Interviewer: What is the target, and where is its site?

Designer: It is a GST N-terminal domain-containing protein from Nitrospirota, possibly just one domain of it. The site spans helices and loops, mixing hydrophobic and acidic side chains. All structures and binding outcomes here come from computation, not measurement.

Interviewer: The target reads: MEEPIKKARLYALSTCPVCKEVKSFLDDHNIKYEAVDVDLLDSGEQWVTSKELKRYNPSASYPTLVIEEVIKGFDEEAIKRALGINNP

The starting nanobody reads: QVQLVESGGGLVQAGGSLRLSCAASRRLTDITSMAWFRQAPGKEREFVAKIRWGGGSTTYGDSVKGRFTISRDKGKNTVYLQMDSLKPEDTAVYYCAAGIISFIGRGAKLDDYWGQGTQVTVSS

Computed backbone of the complex, before any changes:
């Protein structure tokens, strides 16, 4: 069974309570994700990562959870599910 | 609105020392870190050093380790860069940066503030 690959990345700040709530929620549901506490990164990485976040979320607010789905080939059913396309 | 003001740049011979300072134009309360970057003509901006405001831990770029020291005075919202054993390759405009967290509703923002830069020139 070929299923689309989902990747989850959480942009967070170490002192942000809601960011901690998101981490707890994902952990409680056994979701595999990458978390980055942007304020704790080495300085060069912090500024690069902040710029990356702005491309996804122009308001640059924390937390931001980015979920990406990789669909291989023309998998019509996977595309419909990912985009919420219904064929009544 | 918030300005970071660098000072202490100038002309110095190779092997010499300079001390850069950077202060906020007004008091900042939620600084997470302050850092120095530099940019030589025709090159990309390069990370030099960072200090975390609360704990005081420091990190350095590989090209300056052992020669440069970052420090802070929390009471003055000021960061310093002591530059020793200067080389012609250290010639650049040096920029101060600050990271400031603000809490908005249930979320937060991390804002980056930058100074206008100070020129450091190291002659051979």
């Amino acid at each position: 069974m070929e299923e689309p690959i989902k990747k989850a990345r959480l942009y967070a700040l170490s002192t942000c309570p809601v960011c901690k709530e998101v981490k707890s929620f994902l952990d409680d549901h056994n979701i595999k994700y990458e978390a980055v506490d942007v304020d704790l990164l080495d300085s060069g990485e912090q500024w690069v990562t902040s710029k990356e976040l702005k491309r996804y979320n122009p308001s640059a607010s924390y937390p931001t959870l980015v979920i990406e789905e990789v669909i291989k080939g023309f998998d019509e059913e996977a595309i419909k599910r990912a985009l919420g396309i219904n064929n009544p | 609105q918030v300005q970071l003001v660098e000072s202490g740049g100038g002309l110095v011979q190779a092997g010499g020392s300079l001390r850069l300072s950077c202060a906020a134009s007004r008091r900042l309360t939620d600084i997470t870190s302050m850092a120095w970057f530099r940019q030589a003509p025709g090159k990309e901006r390069e990370f030099v050093a960072k200090i975390r405001w609360g704990g005081g831990s420091t990190t350095y770029g590989d090209s300056v380790k052992g020669r440069f020291t970052i420090s802070r005075d929390k009471g003055k919202n000021t960061v310093y860069l002591q530059m020793d054993s200067l080389k012609p390759e250290d010639t650049a405009v040096y920029y101060c940066a600050a990271g400031i967290i603000s809490f908005i509703g249930r979320g937060a923002k991390l804002d980056d503030y930058w100074g206008q830069g100070t020129q450091v020139t190291v002659s051979s």

Numbering is sequential along each chain. How are designs compared?

Designer: Each is judged against its parent, the best design so far. Its changes carry forward only if it becomes the new parent.

Interviewer: We begin in the binder's CDR3, with G to A at position 99, A to L at 108 and L to M at 110. What do the old residues touch?

Designer: G99 has no steady contact. A108 lies against target C16 and hydrogen-bonds to Y62, backbone to backbone, while L110 meets L13, V38 and Q46. The changes are predicted to strengthen binding, giving a new parent. A99 grazes Q46 and W47, L108 adds L13, and M110 adds Y62. Fuller hydrophobic packing probably helps.

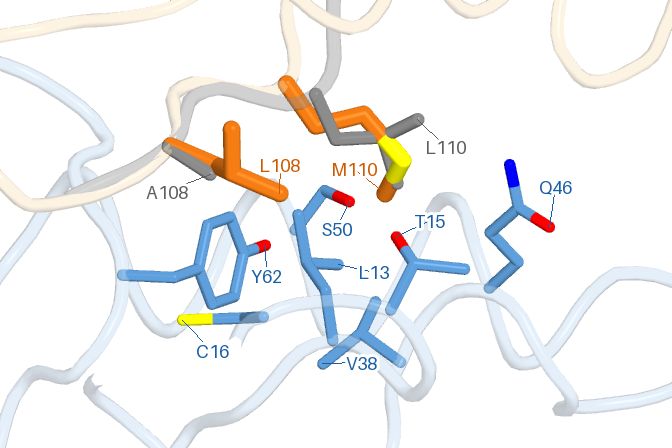
L110M and A108L near target L13, C16 and Y62, with old side chains gray, new ones orange and target residues blue. Each close-up shows one of several predicted models, with close polar atoms joined by dashes; only those that persist from model to model count as bonds in the text.

Interviewer: What about S to T at position 33, in CDR1, with L to W at 108?

Designer: S33 hydrogen-bonds to target Q46, and L108 rests on L13 and C16. Predicted affinity falls. No reliable binding arrangement emerges, so there are no contacts to explain why.

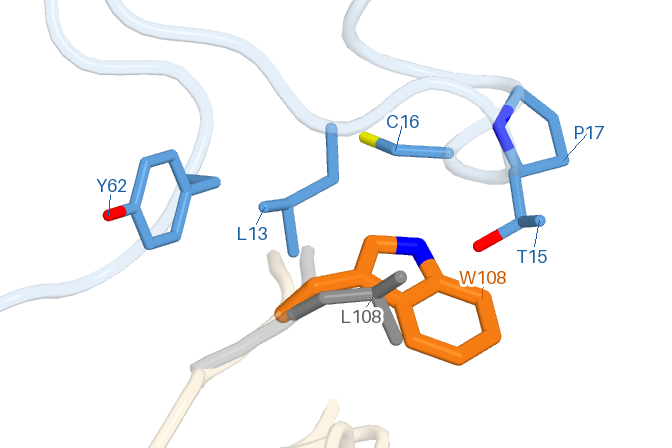
L108W beside target L13, C16 and Y62.

Interviewer: And S to T at 33 with G to M at 107?

Designer: S33 has that bond to Q46, and G107 only brushes target Y62. Predicted affinity rises sharply, and this becomes the parent. T33 sits against W47 and M107 against S61, while binder R52 trades its L40 contacts for a salt bridge with D39. Both the packing and the charge pairing may contribute.

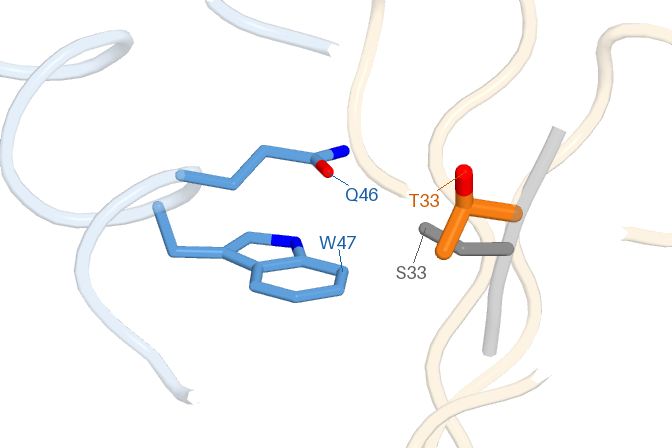
S33T beside target Q46 and W47.

Interviewer: Now R to K at position 52, in CDR2, with L to W at 108?

Designer: R52 holds target D39 by its side chain and backbone, and L108 covers L13 and C16. The pair is predicted to weaken binding greatly, with no dependable placement. Lysine keeps the charge but offers fewer hydrogen-bonding options than arginine, though its share of the loss is unknown.

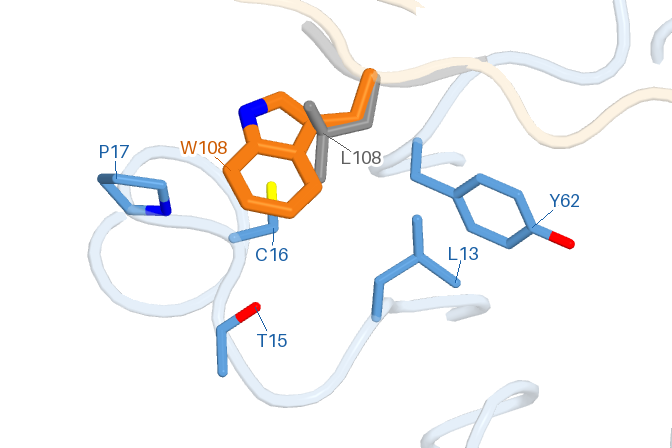
L108W with target T15, C16, P17 and Y62.

Interviewer: Take T to V at 59, L to Y at 108 and D to Y at 112.

Designer: T59 hydrogen-bonds to target D42, L108 touches L13 and C16, and D112 hydrogen-bonds to W47. Predicted affinity drops steeply. The modelled complex is too uncertain to read, but removing the polar groups behind those bonds could be costly.

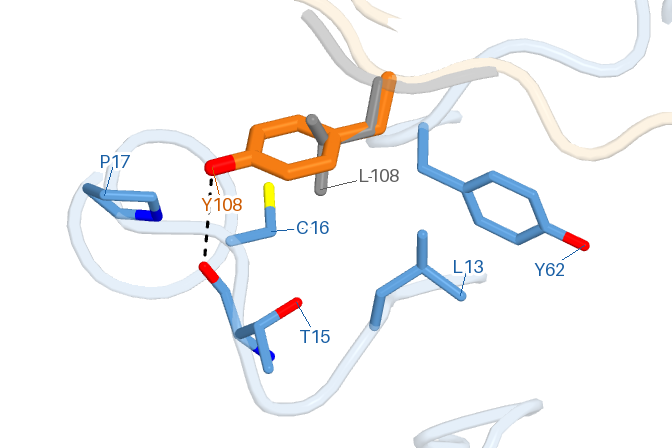
L108Y near target L13, C16 and Y62.

Interviewer: How about T to N at 33 and K to V at 50?

Designer: Both old residues lean on target W47, and K50 also hydrogen-bonds to Q46 and the L41 backbone. Binding is predicted to weaken considerably. N33 bonds to Q46 and V50 touches S43, while R52 gives up its D39 salt bridge for L40 and L41. Valine's side chain cannot replace lysine's hydrogen bonds, a plausible cause.

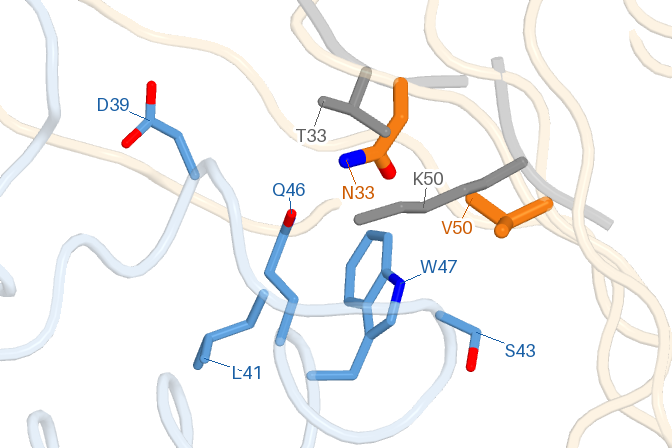
K50V and T33N among target L41, S43, Q46 and W47.

Interviewer: Then I to K at 31, L to W at 108 and K to Y at 109?

Designer: I31 skims target T15, L108 lies on L13 and C16, and K109 lightly touches S59, A60 and S61. Predicted affinity rises, making this the parent. K31 still only skims T15, but W108 spreads over L13, T15, C16, P17 and Y62, keeping the backbone bond, and Y109 settles on S61. That aromatic packing may outweigh losses elsewhere, including R52's salt bridge. Since W108 also appears in designs that fare worse, its value may depend on the accompanying changes.

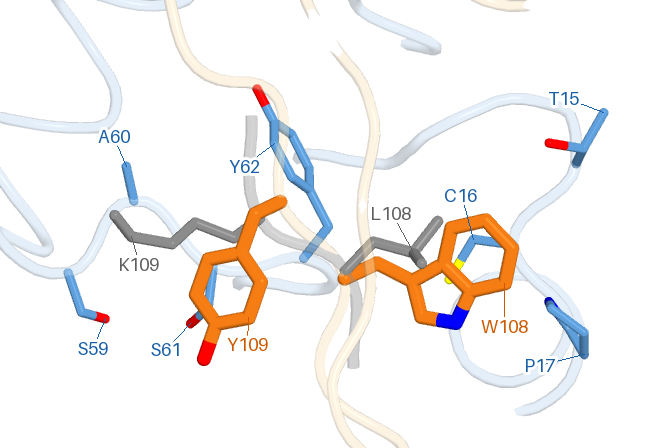
L108W and K109Y with target T15, C16, P17, S61 and Y62.

Interviewer: What happens with R to H at 106 and M to V at 110?

Designer: R106 lies along target V18 and forms a salt bridge with E21. M110 touches L13, V38, D39 and Q46. The changes are predicted to weaken binding severely, leaving no trustworthy arrangement. Both replacements are shorter, and histidine is mostly uncharged, so reach and charge may be lacking.

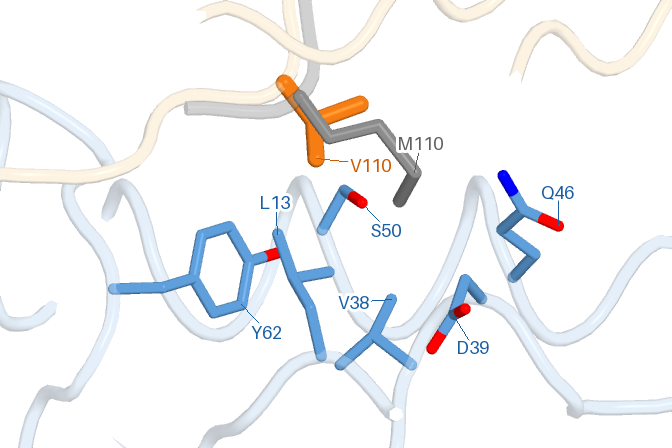
M110V near target L13, V38, D39 and Q46.

Interviewer: Consider K to P at 31, T to W at 33 and K to M at 50.

Designer: K31 grazes target T15, and T33 grazes Q46 and W47. K50 bonds to the L41 backbone and rests on W47. Predicted affinity falls a long way. P31 has no stable contact, W33 bonds to Q46, and M50 touches D42. Binder R106 also loses V18 and E21, so the disturbance seems to extend beyond the missing lysine bond.

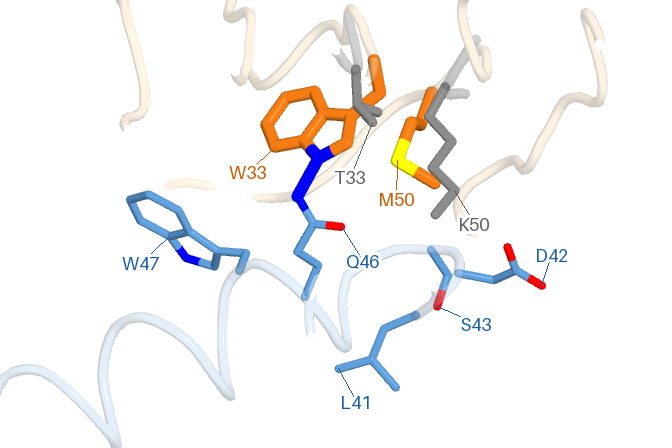
K50M and T33W with target L41, D42, Q46 and W47.

Interviewer: And T to R at 33 with R to E at 106?

Designer: T33 is in light contact with target Q46 and W47, while R106 engages V18 and E21. There is a large fall in predicted affinity. R33 reaches D39 and Q46, but E106 holds nothing steadily, and the binder's I101 loses L13. Placing a negative charge near E21 is probably unfavorable.

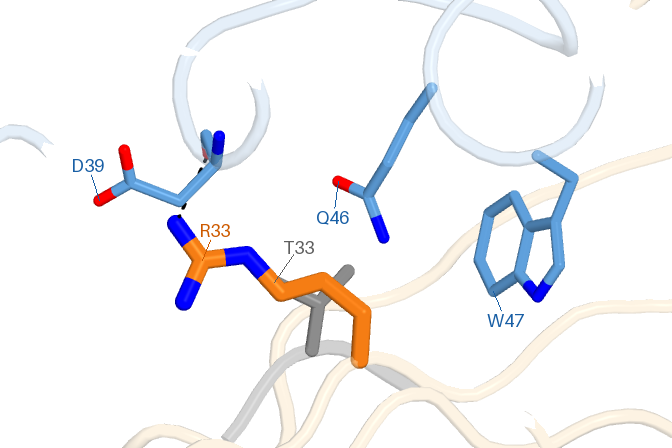
T33R beside target D39, Q46 and W47.

Interviewer: Suppose both become leucine: T to L at 33, R to L at 106?

Designer: The parent's contacts are the same, Q46 and W47 faintly for T33, V18 and E21 for R106. Binding is predicted to weaken markedly. L33 meets target D39, and L106 finds no lasting partner. Hydrophobicity alone apparently cannot replace the salt bridge.

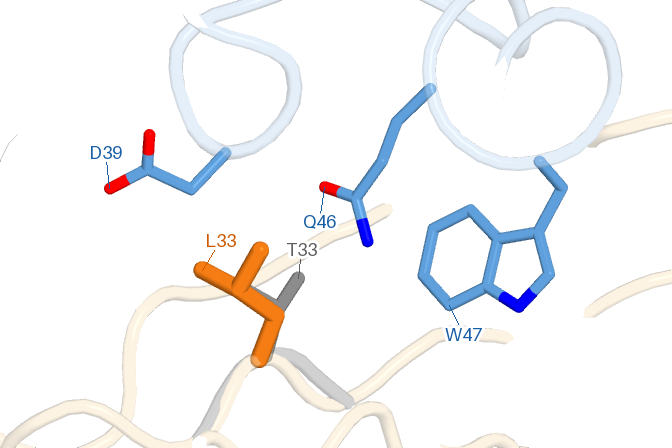
T33L near target D39, Q46 and W47.

Interviewer: What of T to D at 29 and T to K at 59?

Designer: T29 has no regular contact, and T59 just brushes target D42 and S43. The pair is predicted to strengthen binding and becomes the parent. D29 remains without a partner, but K59 forms a salt bridge with D42. Binder R52 regains D39 and bonds to S14, and the backbone of binder Y60 bonds to S43. Matching this acidic stretch with positive charge likely helps.

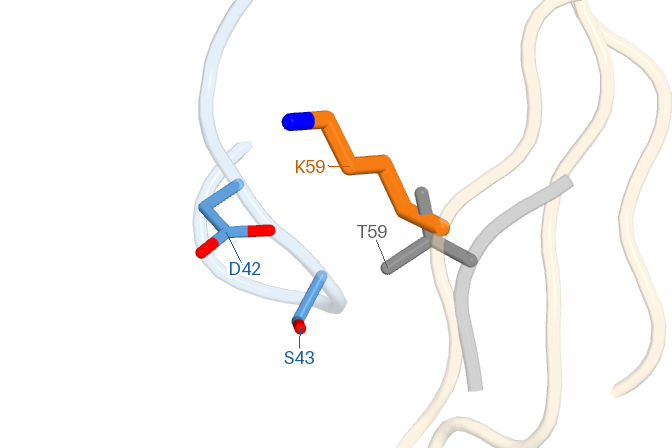
T59K beside target D42 and S43.

Interviewer: Next, K to Q at 31, T to L at 33 and R to H at 52?

Designer: K31 now rests on target T15, T33 skims D39, Q46 and W47, and R52 links to S14 and D39. Predicted affinity falls substantially. Q31 bonds to T15 and L33 touches D39, but H52 makes no steady contact, and binder F47 and K50 lose target W47. Losing arginine's links may loosen this region.

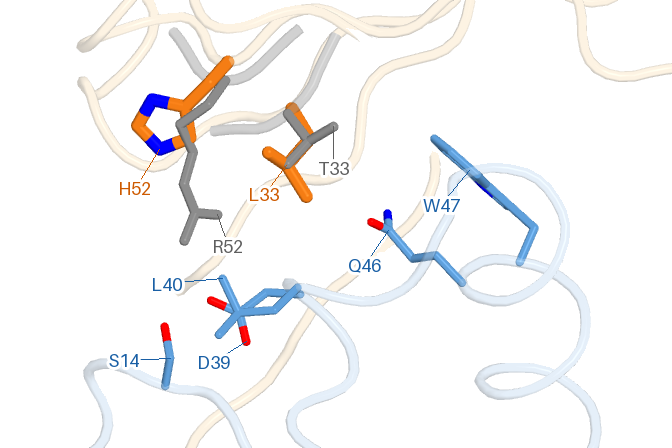
T33L and R52H with target S14, D39, Q46 and W47.

Interviewer: In CDR3, take I to A at 101, R to L at 106 and D to E at 112.

Designer: I101 sits on target L13 and D39, R106 on V18 and E21, and D112 bonds to W47. Together they are predicted to weaken binding greatly. No convincing complex emerges, so the effects of less bulk, lost charge and a longer acid cannot be separated.

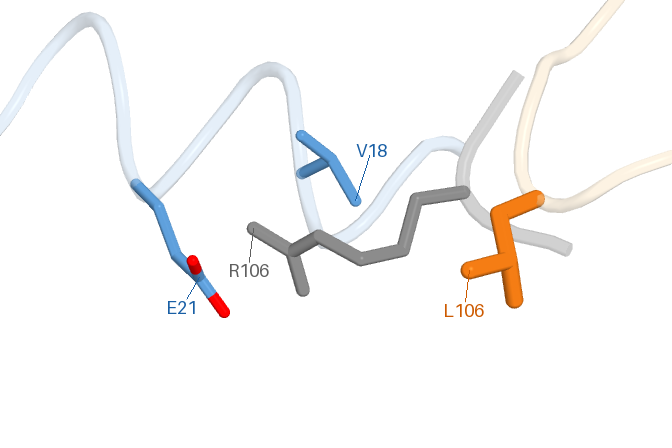
R106L near target V18 and E21.

Interviewer: How does A to T at 99 fare with W to Y at 108?

Designer: A99 scarcely reaches target Q46, while W108 covers T15, C16, P17 and Y62. Predicted affinity declines steeply. T99 has no stable contact, and Y108 loses T15 but keeps the rest. Binder A35 and F37 also lose W47. The smaller ring may cover too little, or threonine may disturb the neighboring packing.

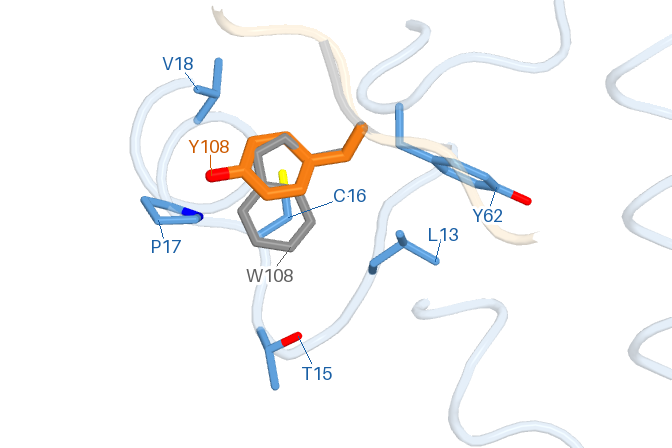
W108Y among target T15, C16, P17 and Y62.

Interviewer: And T to S at 33 with R to L at 106?

Designer: T33 brushes target D39, Q46 and W47, and R106 pairs with E21 beside V18. Predicted affinity is much lower. S33 still brushes Q46 and W47, L106 is unengaged, and R52 loses its S14 bond and D39 salt bridge. Every design replacing R106 fares poorly, which suggests it matters, although it never changes alone.

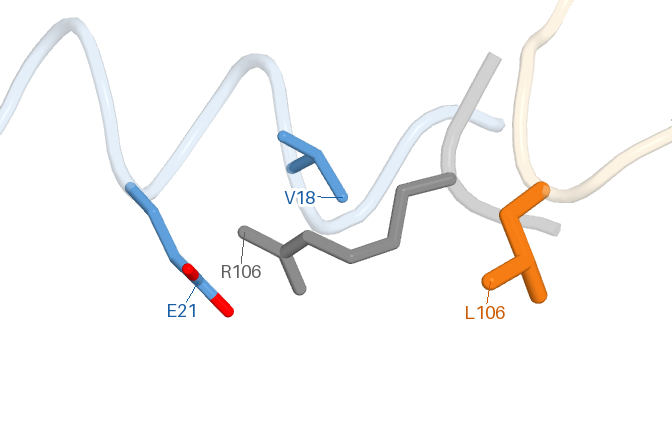
R106L with target V18 and E21.

Interviewer: What about T to L at 33 with R to G at 52?

Designer: T33 has those same light contacts, and R52 holds target S14 and D39. Binding is predicted to weaken sharply. L33 touches D39, G52 has no steady partner, and binder K50 loses its bond to Q46. Glycine offers no side chain to pair with D39, and leucine's packing apparently cannot compensate.

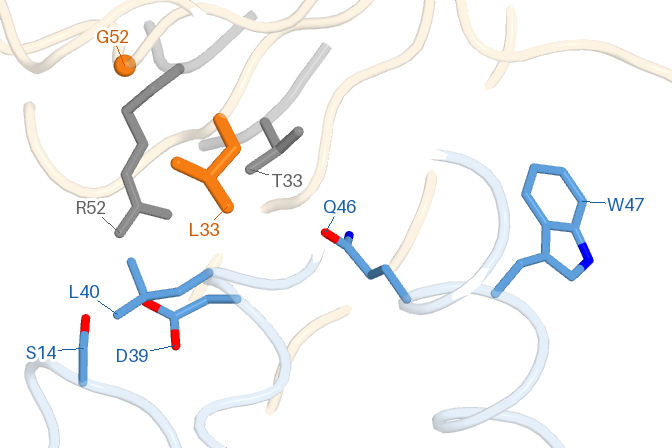
R52G and T33L near target S14, D39 and Q46.

Interviewer: Which design is best overall?

Designer: The parent that gains D29 and K59. It also carries K31, T33, A99, M107, W108, Y109 and M110. Its modelled interface is confident, and its predicted affinity is far above the start's. It reads: QVQLVESGGGLVQAGGSLRLSCAASRRLDDKTTMAWFRQAPGKEREFVAKIRWGGGSTKYGDSVKGRFTISRDKGKNTVYLQMDSLKPEDTAVYYCAAAIISFIGRMWYMDDYWGQGTQVTVSS

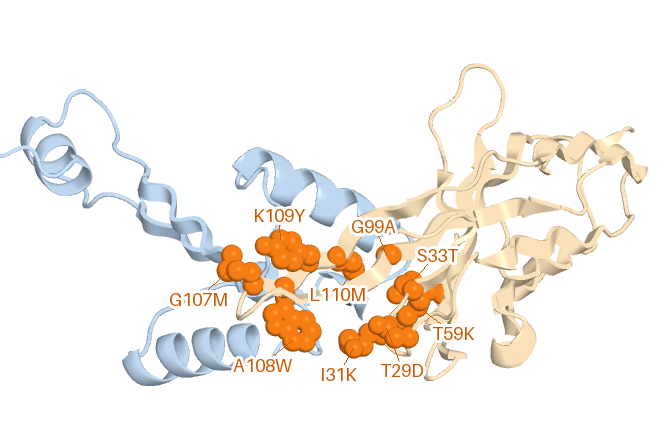
The final complex, with the target pale blue, the binder pale orange and side chains that differ from the start as orange spheres.

Interviewer: So what does this target want from a binder?

Designer: The predictions favor long, positive side chains facing its acids: R106 for E21, R52 for D39 and K59 for D42, with K50 bonding to Q46 and the L41 backbone. They favor broad packing too: W108 across target T15, C16, P17 and Y62, Y109 on S61, and I101 and M110 around L13. Target W47 is enclosed by binder A35, F37, F47 and K50, with a hydrogen bond from D112.

They argue against replacing K50, R52 or R106, shortening 101 or 110, and going larger than threonine at 33. Because the changes always come in groups, these preferences are inferences rather than isolated effects.